The target is bacterial Ala-tRNA(Pro) hydrolase.

Target sequence: MLCDVSAMLAYLDELGIAARTQEHPPVFTVDEAALHTAHMAGGHTKNLFLEDKAGGFWLVTCLDRQVVKINGLSRLLNVPRFRFATPERLVEFLGVEPGSVSPLALVNDKDLRVKVVFDKKMLALAELNFHPLRNTATTTLATSDFLRFVAATGHDPMVVDLDLTLTS

Starting minibinder sequence: GKKELKEEKEFARESLPQFKKAIKKAKKELPKKKKYIEEAEKEKNLLEYLIKNSKSIKKLEKVHSNIIIILAAIFYNP

Co-folded model of the target and the binder:
Amino acid sequence: MLCDVSAMLAYLDELGIAARTQEHPPVFTVDEAALHTAHMAGGHTKNLFLEDKAGGFWLVTCLDRQVVKINGLSRLLNVPRFRFATPERLVEFLGVEPGSVSPLALVNDKDLRVKVVFDKKMLALAELNFHPLRNTATTTLATSDFLRFVAATGHDPMVVDLDLTLTS
Amino acid sequence: GKKELKEEKEFARESLPQFKKAIKKAKKELPKKKKYIEEAEKEKNLLEYLIKNSKSIKKLEKVHSNIIIILAAIFYNP
């Protein structure tokens, strides 16, 4: 069994990470999410889970309103062209169902099969918000603590300026 | 040139079965994403047309990339 919500939150607690988790109804659009989370400090994020032509898998996280071009991303990262990674691969590597992807799921990538990319703008914010493996809650934590969590899972994230994907 | 166009068409053609499967799964399991699903299907149909008819690598790349972004909105995020 991959790490569930309770085990993931306990893992944060074991690391001494002060995280705040707030319940809300399920949200299916950015506008719906804003109705329930607008009062929360920190940045809200979105994720791309991608497969490259060489068989590598990538989790790319940025602020929810940021625009990323996939072909620009492959050039920026100097990697083969990206493909859409199937929902079955999402469950296999990250143990999350559709709608609940977040970097907190990296706790489930025990074999370090997922390469991690963060946009530099989200990391400039003091706090970040992520779904705690389900879309009916939002977890807020300090960005420095988020990076400690990612390191504790064994992942070494690439920090890039994803706006550079927009230049052709 | 002609070699790069052929390679881009082949890459897009190789991706079509996965896109079709993902759209079918979304229709069955994620009906609340209906507008995104309709957009993904339109872009997939456009990609099929462009594979056969386009001479523009940039247009092929754009439409292929749009499908990936829409599928990400369906499957990865609220």

The structures described here and the effect of each sequence change are computed predictions, not measurements.

The first step, E8G, is predicted to leave the binder about as potent as the starting design, which remains the reference. Glu8, in the binder's first helix, forms a salt bridge with the target's Arg81, whereas glycine hardly reaches that residue. The binder's Phe11 also loses contact with the target's Lys53. The salt bridge appears dispensable, perhaps because water competes well for charged groups on a protein surface.

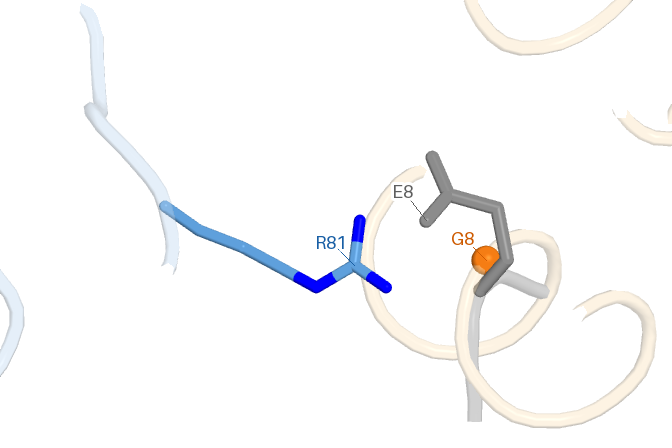
E8G beside the target's Arg81, with the old side chain in gray, the new one in orange and target residues in blue. Only one of the repeated predictions is pictured each time, with dashes for its possible hydrogen bonds; the text counts only contacts that most of the models share.

With N77Q, the complex is likely no tighter or looser than with the reference. Asn77, in the binder's C-terminal tail, lies against the target's Lys46 and hydrogen bonds to the backbone of its Asn47. Glutamine, one carbon longer, keeps the Lys46 contact but loses the hydrogen bond, which suggests that this bond is not essential. The substitution is not kept.

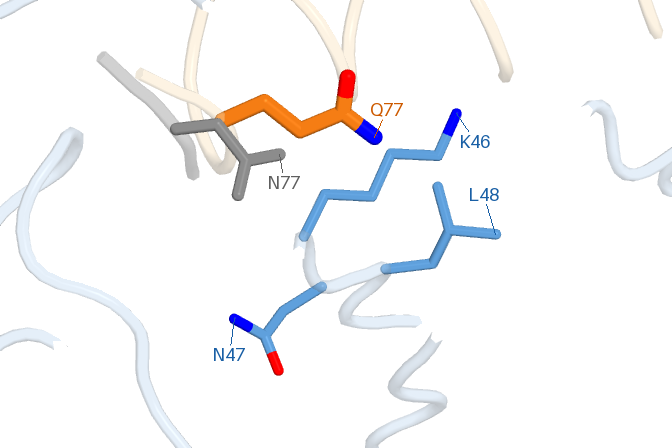
N77Q with the target's Lys46, Asn47 and Leu48.

The prediction for L71A/F75L is a setback. Both positions lie in the binder's third helix and touch the target's Phe84 before and after. Leu75 also retains the phenylalanine's contact with the target's Pro87 and its backbone hydrogen bond to Gly99, but no longer reaches Pro98. The binder's Tyr76 loses Phe84 as well. Smaller side chains probably cover this nonpolar patch less fully, although this step cannot divide the cost between the two substitutions.

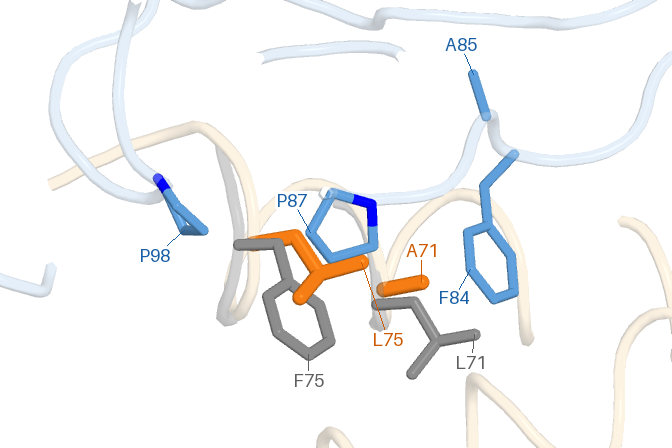
L71A/F75L with the target's Phe84, Ala85, Pro87 and Pro98.

Grafting L71I onto the reference is predicted to loosen its grip on the target. Isoleucine still meets the target's Phe84, so the local contact does not explain the loss. Elsewhere, the binder's Ser65 leaves the target's Ile70, and its Tyr76 loses a hydrogen bond to the backbone of the target's Phe49. Isoleucine branches close to the backbone and suits helices less well than leucine, which could disturb how the third helix sits. Leu71 stays.

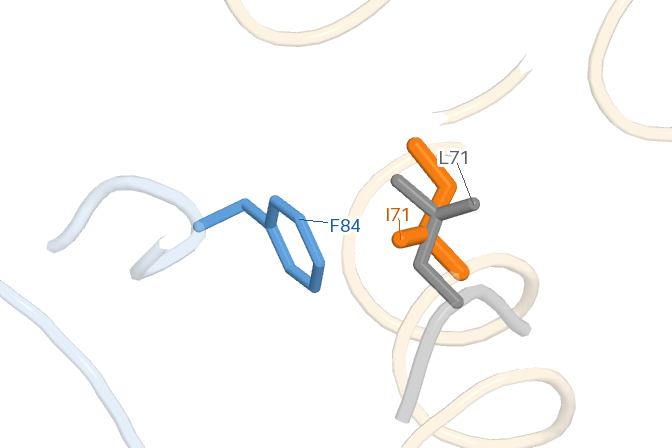
L71I beside the target's Phe84.

N77K may render the binder less potent than the reference. Lysine gives up both the contact with the target's Lys46 and the hydrogen bond to its Asn47 backbone, and lies against its Val30 instead. Since glutamine loses the same bond without a predicted penalty, a likelier cause is the positive charge, which Lys46 would repel. The substitution is dropped.

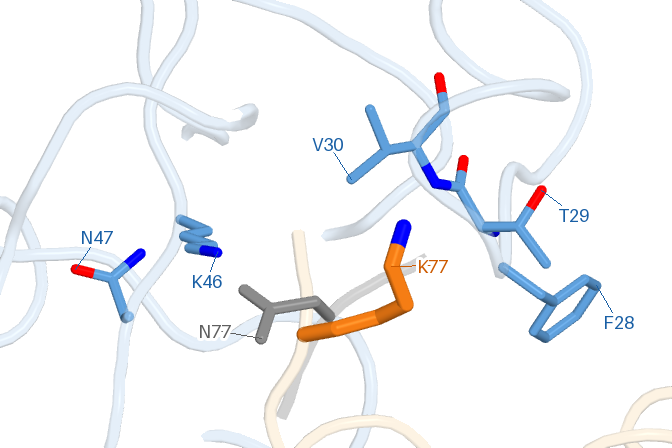
N77K with the target's Phe28, Thr29, Val30, Lys46 and Asn47.

The complex formed with the binder bearing H64Q is likely tighter than with the reference. At this third-helix position, histidine and glutamine both only graze the target's Arg81, so direct contacts do not account for the gain. The binder's Ser15 picks up a hydrogen bond to the target's Arg83, while its Phe11 loses the target's Lys53. The effect may be indirect, as glutamine is generally the better helix former. This design becomes the reference.

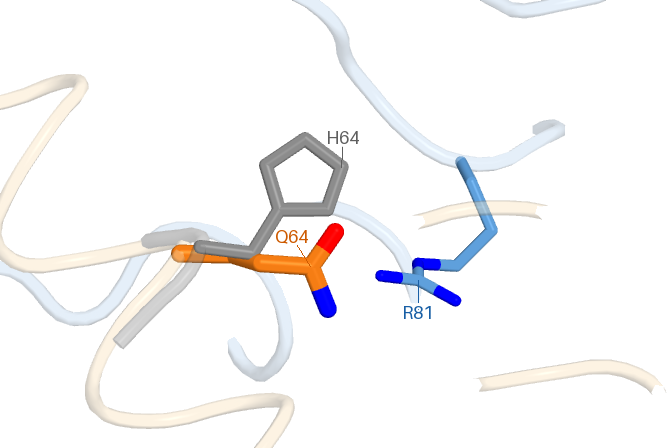
H64Q beside the target's Arg81.

For K62D, the predicted result is an improvement. Lys62, in the binder's third helix, has no lasting contact with the target, whereas aspartate forms a salt bridge with the target's Lys69. Reversing the charge plausibly turns a mild repulsion into an attraction, which suits a target surface rich in lysine and arginine. The reference now carries K62D/H64Q.

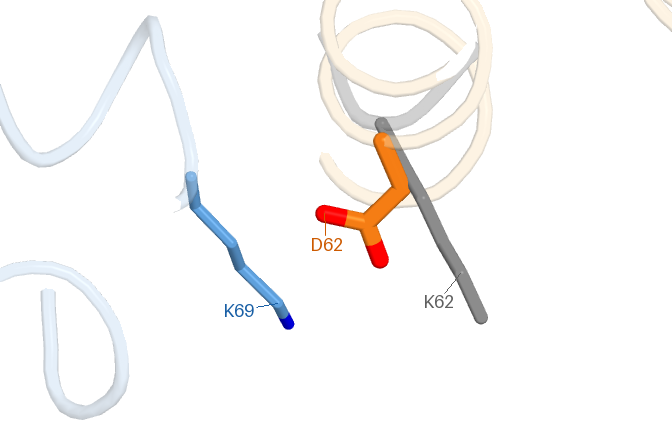
K62D beside the target's Lys69.

Introducing I69K/N77E is predicted to loosen the grip sharply. The binder's Ile69 nestles against the target's Leu48 and Ile70, but lysine in its place finds no stable partner. In the tail, Glu77 touches the target's Val30 and Lys46 and loses the contact and hydrogen bond with Asn47. The salt bridge from the binder's Asp62 to the target's Lys69 also breaks. Putting a charge into a hydrophobic contact is a plausible cause, but neither substitution is tested alone. Both are discarded.

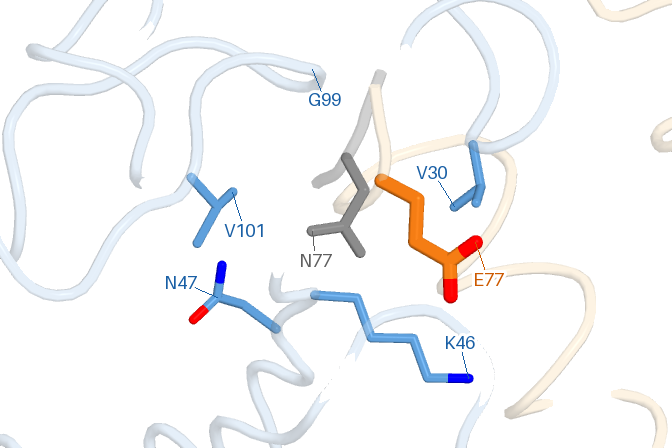
N77E with the target's Val30, Lys46, Asn47, Gly99 and Val101.

S65Y may make the binder less potent than the reference. Ser65, in the third helix, sits against the target's Lys69 and Ile70 and hydrogen bonds to the Ile70 backbone. Tyrosine gives up that bond and the Lys69 contact, and reaches across to the target's Asn71, Arg81 and Phe82, hydrogen bonding to Arg81 and the Phe82 backbone. Meanwhile the binder's Gln18 loses its bond to the target's Phe84 backbone, and its Lys25 loses a salt bridge with the target's Glu88. The large ring may win its new contacts by shifting the binder's seating. Ser65 is retained.

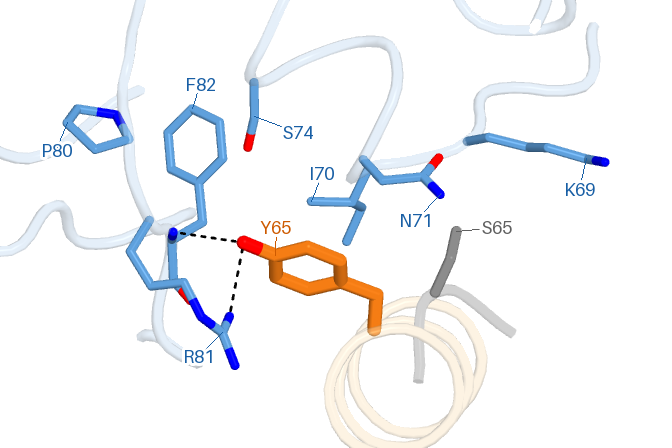
S65Y with the target's Lys69, Ile70, Asn71, Arg81 and Phe82 among the residues drawn.

With E61Y/I69R, the complex is likely far looser than with the reference. The binder's Glu61 touches the target's Asn71 and forms a salt bridge with its Arg75. Tyrosine keeps Asn71 and meets Arg81, but cannot replace the charge pairing. Arginine at binder position 69 loses the target's Leu48 and only skims its Val68 and Ile70, and the binder's Asp62 salt bridge and Ser65 hydrogen bond disappear. Both pairs that put a positive charge at position 69 fare badly, which points to a need for a hydrophobic residue there without isolating it. The reference stands.

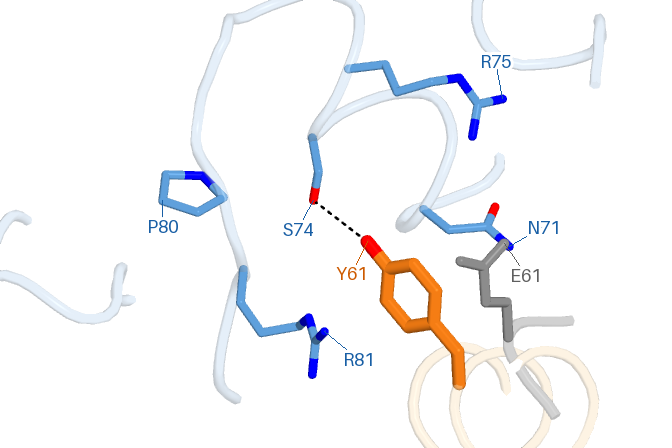
E61Y with the target's Asn71, Ser74, Arg75, Pro80 and Arg81.

A22L/Y76Q amounts to a predicted improvement. In the binder's first helix, Ala22 scarcely reaches the target's Phe84, while leucine rests on both Phe84 and Pro87. At the end of the third helix, Gln76 keeps the tyrosine's contacts with the target's Phe49, Phe84 and Val101, including the backbone hydrogen bond to Val101. It gives up the target's Leu90 and hydrogen bonds to the backbone of Phe49 instead of Ala85. Fuller cover of the nonpolar patch and an amide suited to a strand's backbone could each help, but their shares are unknown. Both substitutions join K62D/H64Q in the new reference.

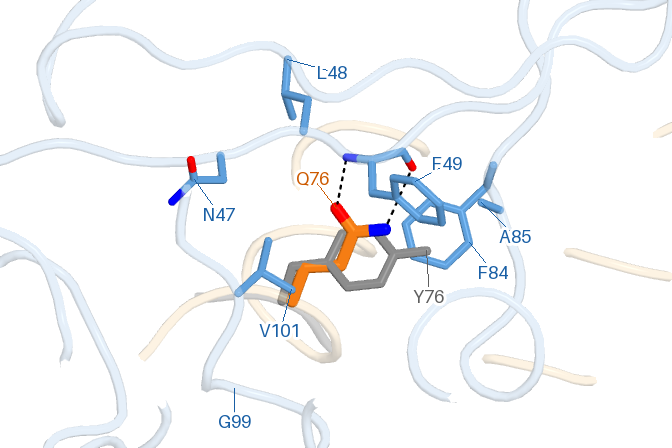
Y76Q with the target's Asn47, Leu48, Phe49, Phe84, Ala85, Gly99 and Val101.

Grafting E14Q onto the reference leaves its predicted grip about the same. Glu14, in the binder's first helix, forms a salt bridge with the target's Arg83, and the uncharged glutamine makes only glancing contact there. As with Glu8, a charge pair on this helix seems to contribute little by itself. The substitution is not carried forward.

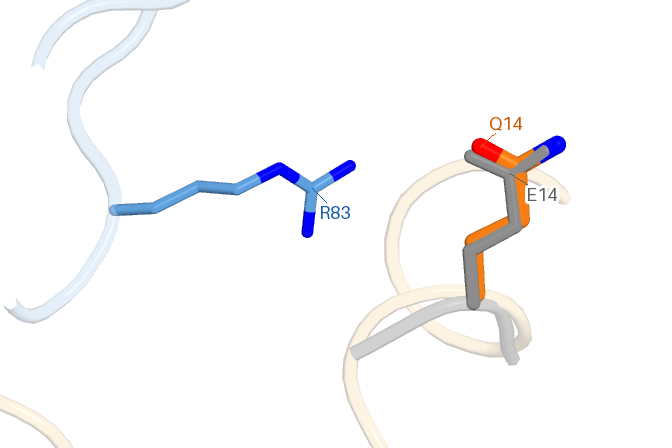
E14Q beside the target's Arg83.

K58Y may leave the binder just as potent as the reference. Lys58, in the binder's third helix, lies near the like charge of the target's Lys69. Tyrosine removes that charge but makes no consistent contact of its own, while the binder's Glu61 gains a hydrogen bond to the target's Asn71. Any repulsion here is probably mild, and unlike K62D this change creates no salt bridge. The reference keeps Lys58.

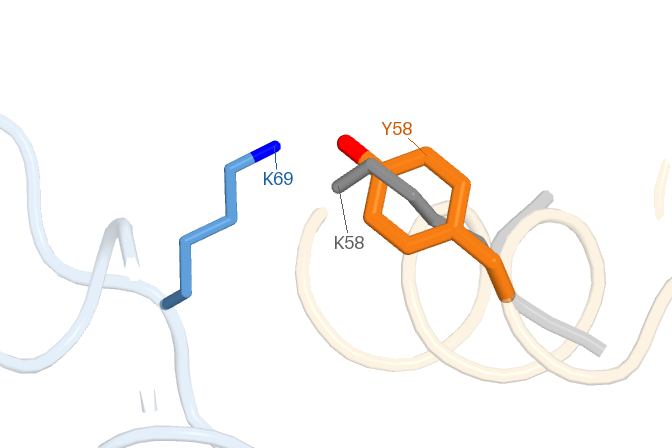
K58Y beside the target's Lys69.

The complex bearing F11A/Q18L is likely about as tight as the reference complex. In the binder's first helix, Phe11 lies across the target's Lys53, Arg81 and Arg83, and alanine retains only Arg81. Gln18 hydrogen bonds to the target's Phe84 backbone, whereas leucine leans on its Thr86. The salt bridge from the binder's Glu14 to Arg83 is lost too. This stretch of helix appears tolerant, although one substitution could be offsetting the other. Neither is adopted.

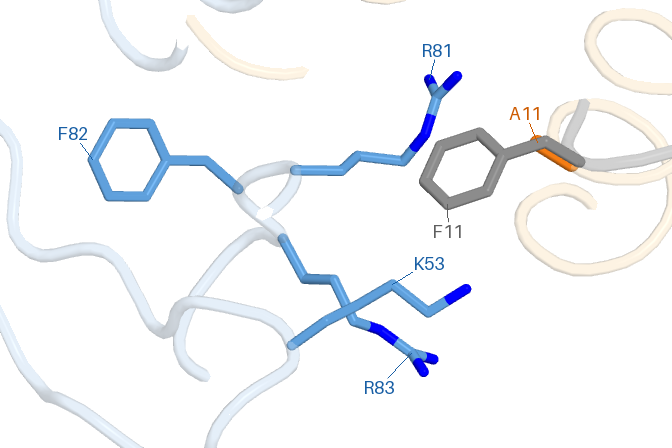
F11A with the target's Lys53, Arg81, Phe82 and Arg83.

For N77W, the prediction is a neutral change. Tryptophan, like asparagine, touches the target's Lys46 and hydrogen bonds to its Asn47 backbone, though it fits less closely against Asn47. This tail position evidently has room for a large ring but gains nothing from it. The tolerated replacements, glutamine and tryptophan, are both uncharged and stay beside Lys46. Asn77 remains.

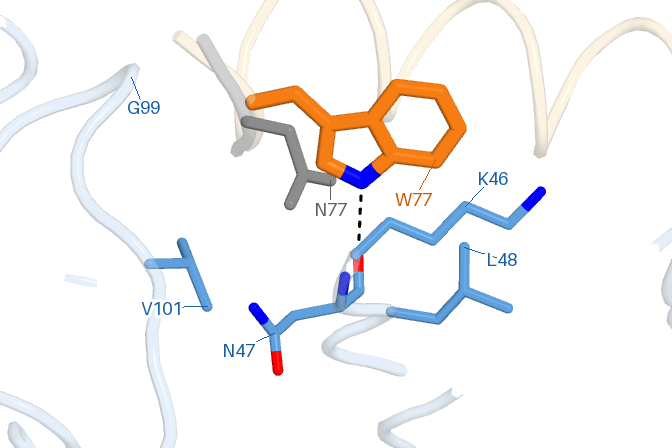
N77W with the target's Lys46, Asn47, Leu48, Gly99 and Val101.

Placing I68P in the reference is expected to weaken its grip greatly. Proline touches the target's Ile70 and Phe84 just as isoleucine does, although the binder's Glu61 and Asn77 draw back from the target's Asn71 and Asn47, respectively. The likely problem is the binder's own backbone. Proline cannot donate a helical hydrogen bond, and here it would strain the middle of the helix that supplies much of the interface. Ile68 is kept.

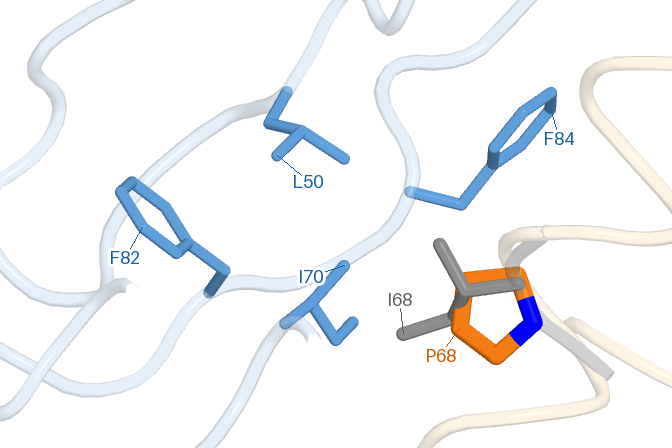
I68P with the target's Leu50, Ile70, Phe82 and Phe84.

P78E may leave the binder's potency level with that of the reference. The binder's terminal Pro78 rests against the target's Val27, His131 and Asn135. Glutamate keeps Val27, exchanges the others for Thr29, Val30 and Ala33, and makes a backbone hydrogen bond with the target's Phe28. The chain end seems able to settle in either arrangement with little consequence, and the reference is unchanged.

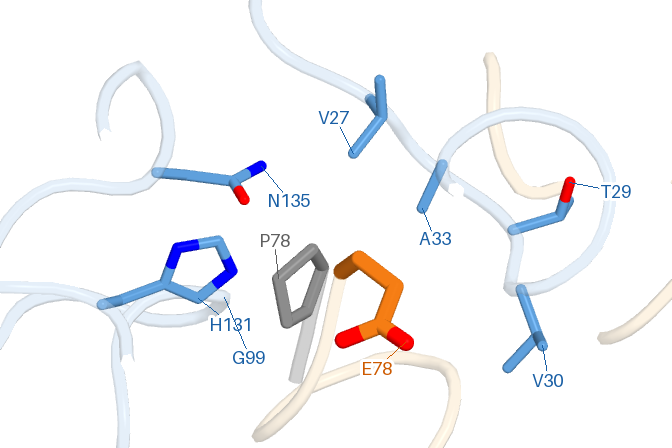
P78E with the target's Val27, Thr29, Val30, Ala33, Gly99, His131 and Asn135.

With Y36N, the complex is likely no different in strength from the reference. Tyr36, in the binder's second helix, touches the target's Thr29, while the shorter asparagine has no persistent target contact. That contact is probably peripheral, and the substitution is not taken up.

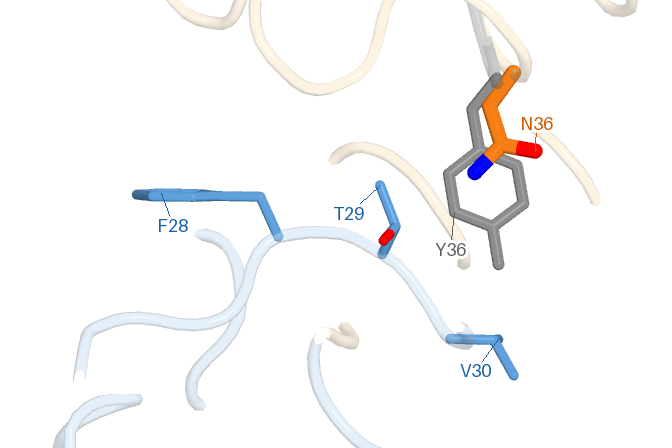
Y36N with the target's Phe28, Thr29 and Val30.

The best design overall carries A22L/K62D/H64Q/Y76Q. It is predicted to bind far better than the starting design, with an interface that is modelled with confidence.

Final sequence: GKKELKEEKEFARESLPQFKKLIKKAKKELPKKKKYIEEAEKEKNLLEYLIKNSKSIKKLEDVQSNIIIILAAIFQNP

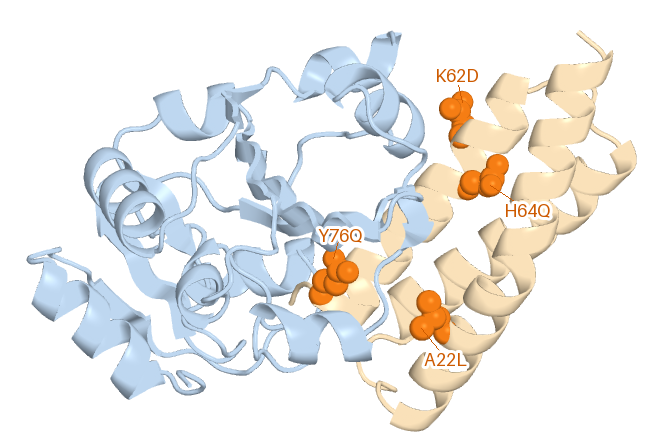
The final complex, with the target in pale blue, the binder in pale orange and the side chains that differ from the start as orange spheres.

The predictions favor an unbroken third helix that presents hydrophobic side chains to the target's Leu48, Ile70, Phe84 and Pro87. The binder's Ile68, Ile69, Leu71 and Phe75 supply this cover, joined by Leu22 from the first helix. At the helix end, the binder's Phe75, Gln76 and Asn77 hydrogen bond to the target's backbone at Gly99, Phe49, Val101 and Asn47. Leu22 and Gln76 are supported only as a pair.

Earlier in the third helix, the predictions favor acidic residues facing the target's positive charges, most clearly the binder's Asp62 opposite Lys69 and less certainly its Glu61 opposite Arg75. They also prefer glutamine to histidine at binder position 64, and the small serine to tyrosine at 65. Binder positions 8, 14, 36, 58 and 78 tolerate the replacements tried, as do 11 and 18 together, and 77 accepts the uncharged ones.

The changes to avoid, on these predictions, are proline at binder position 68, isoleucine at 71, lysine at 77 and, on evidence from paired substitutions, a positive charge at 69 or smaller side chains at 71 and 75. Added contacts alone do not ensure better predicted binding, and the favored designs keep the hydrophobic face of the third helix intact while improving the fit around it.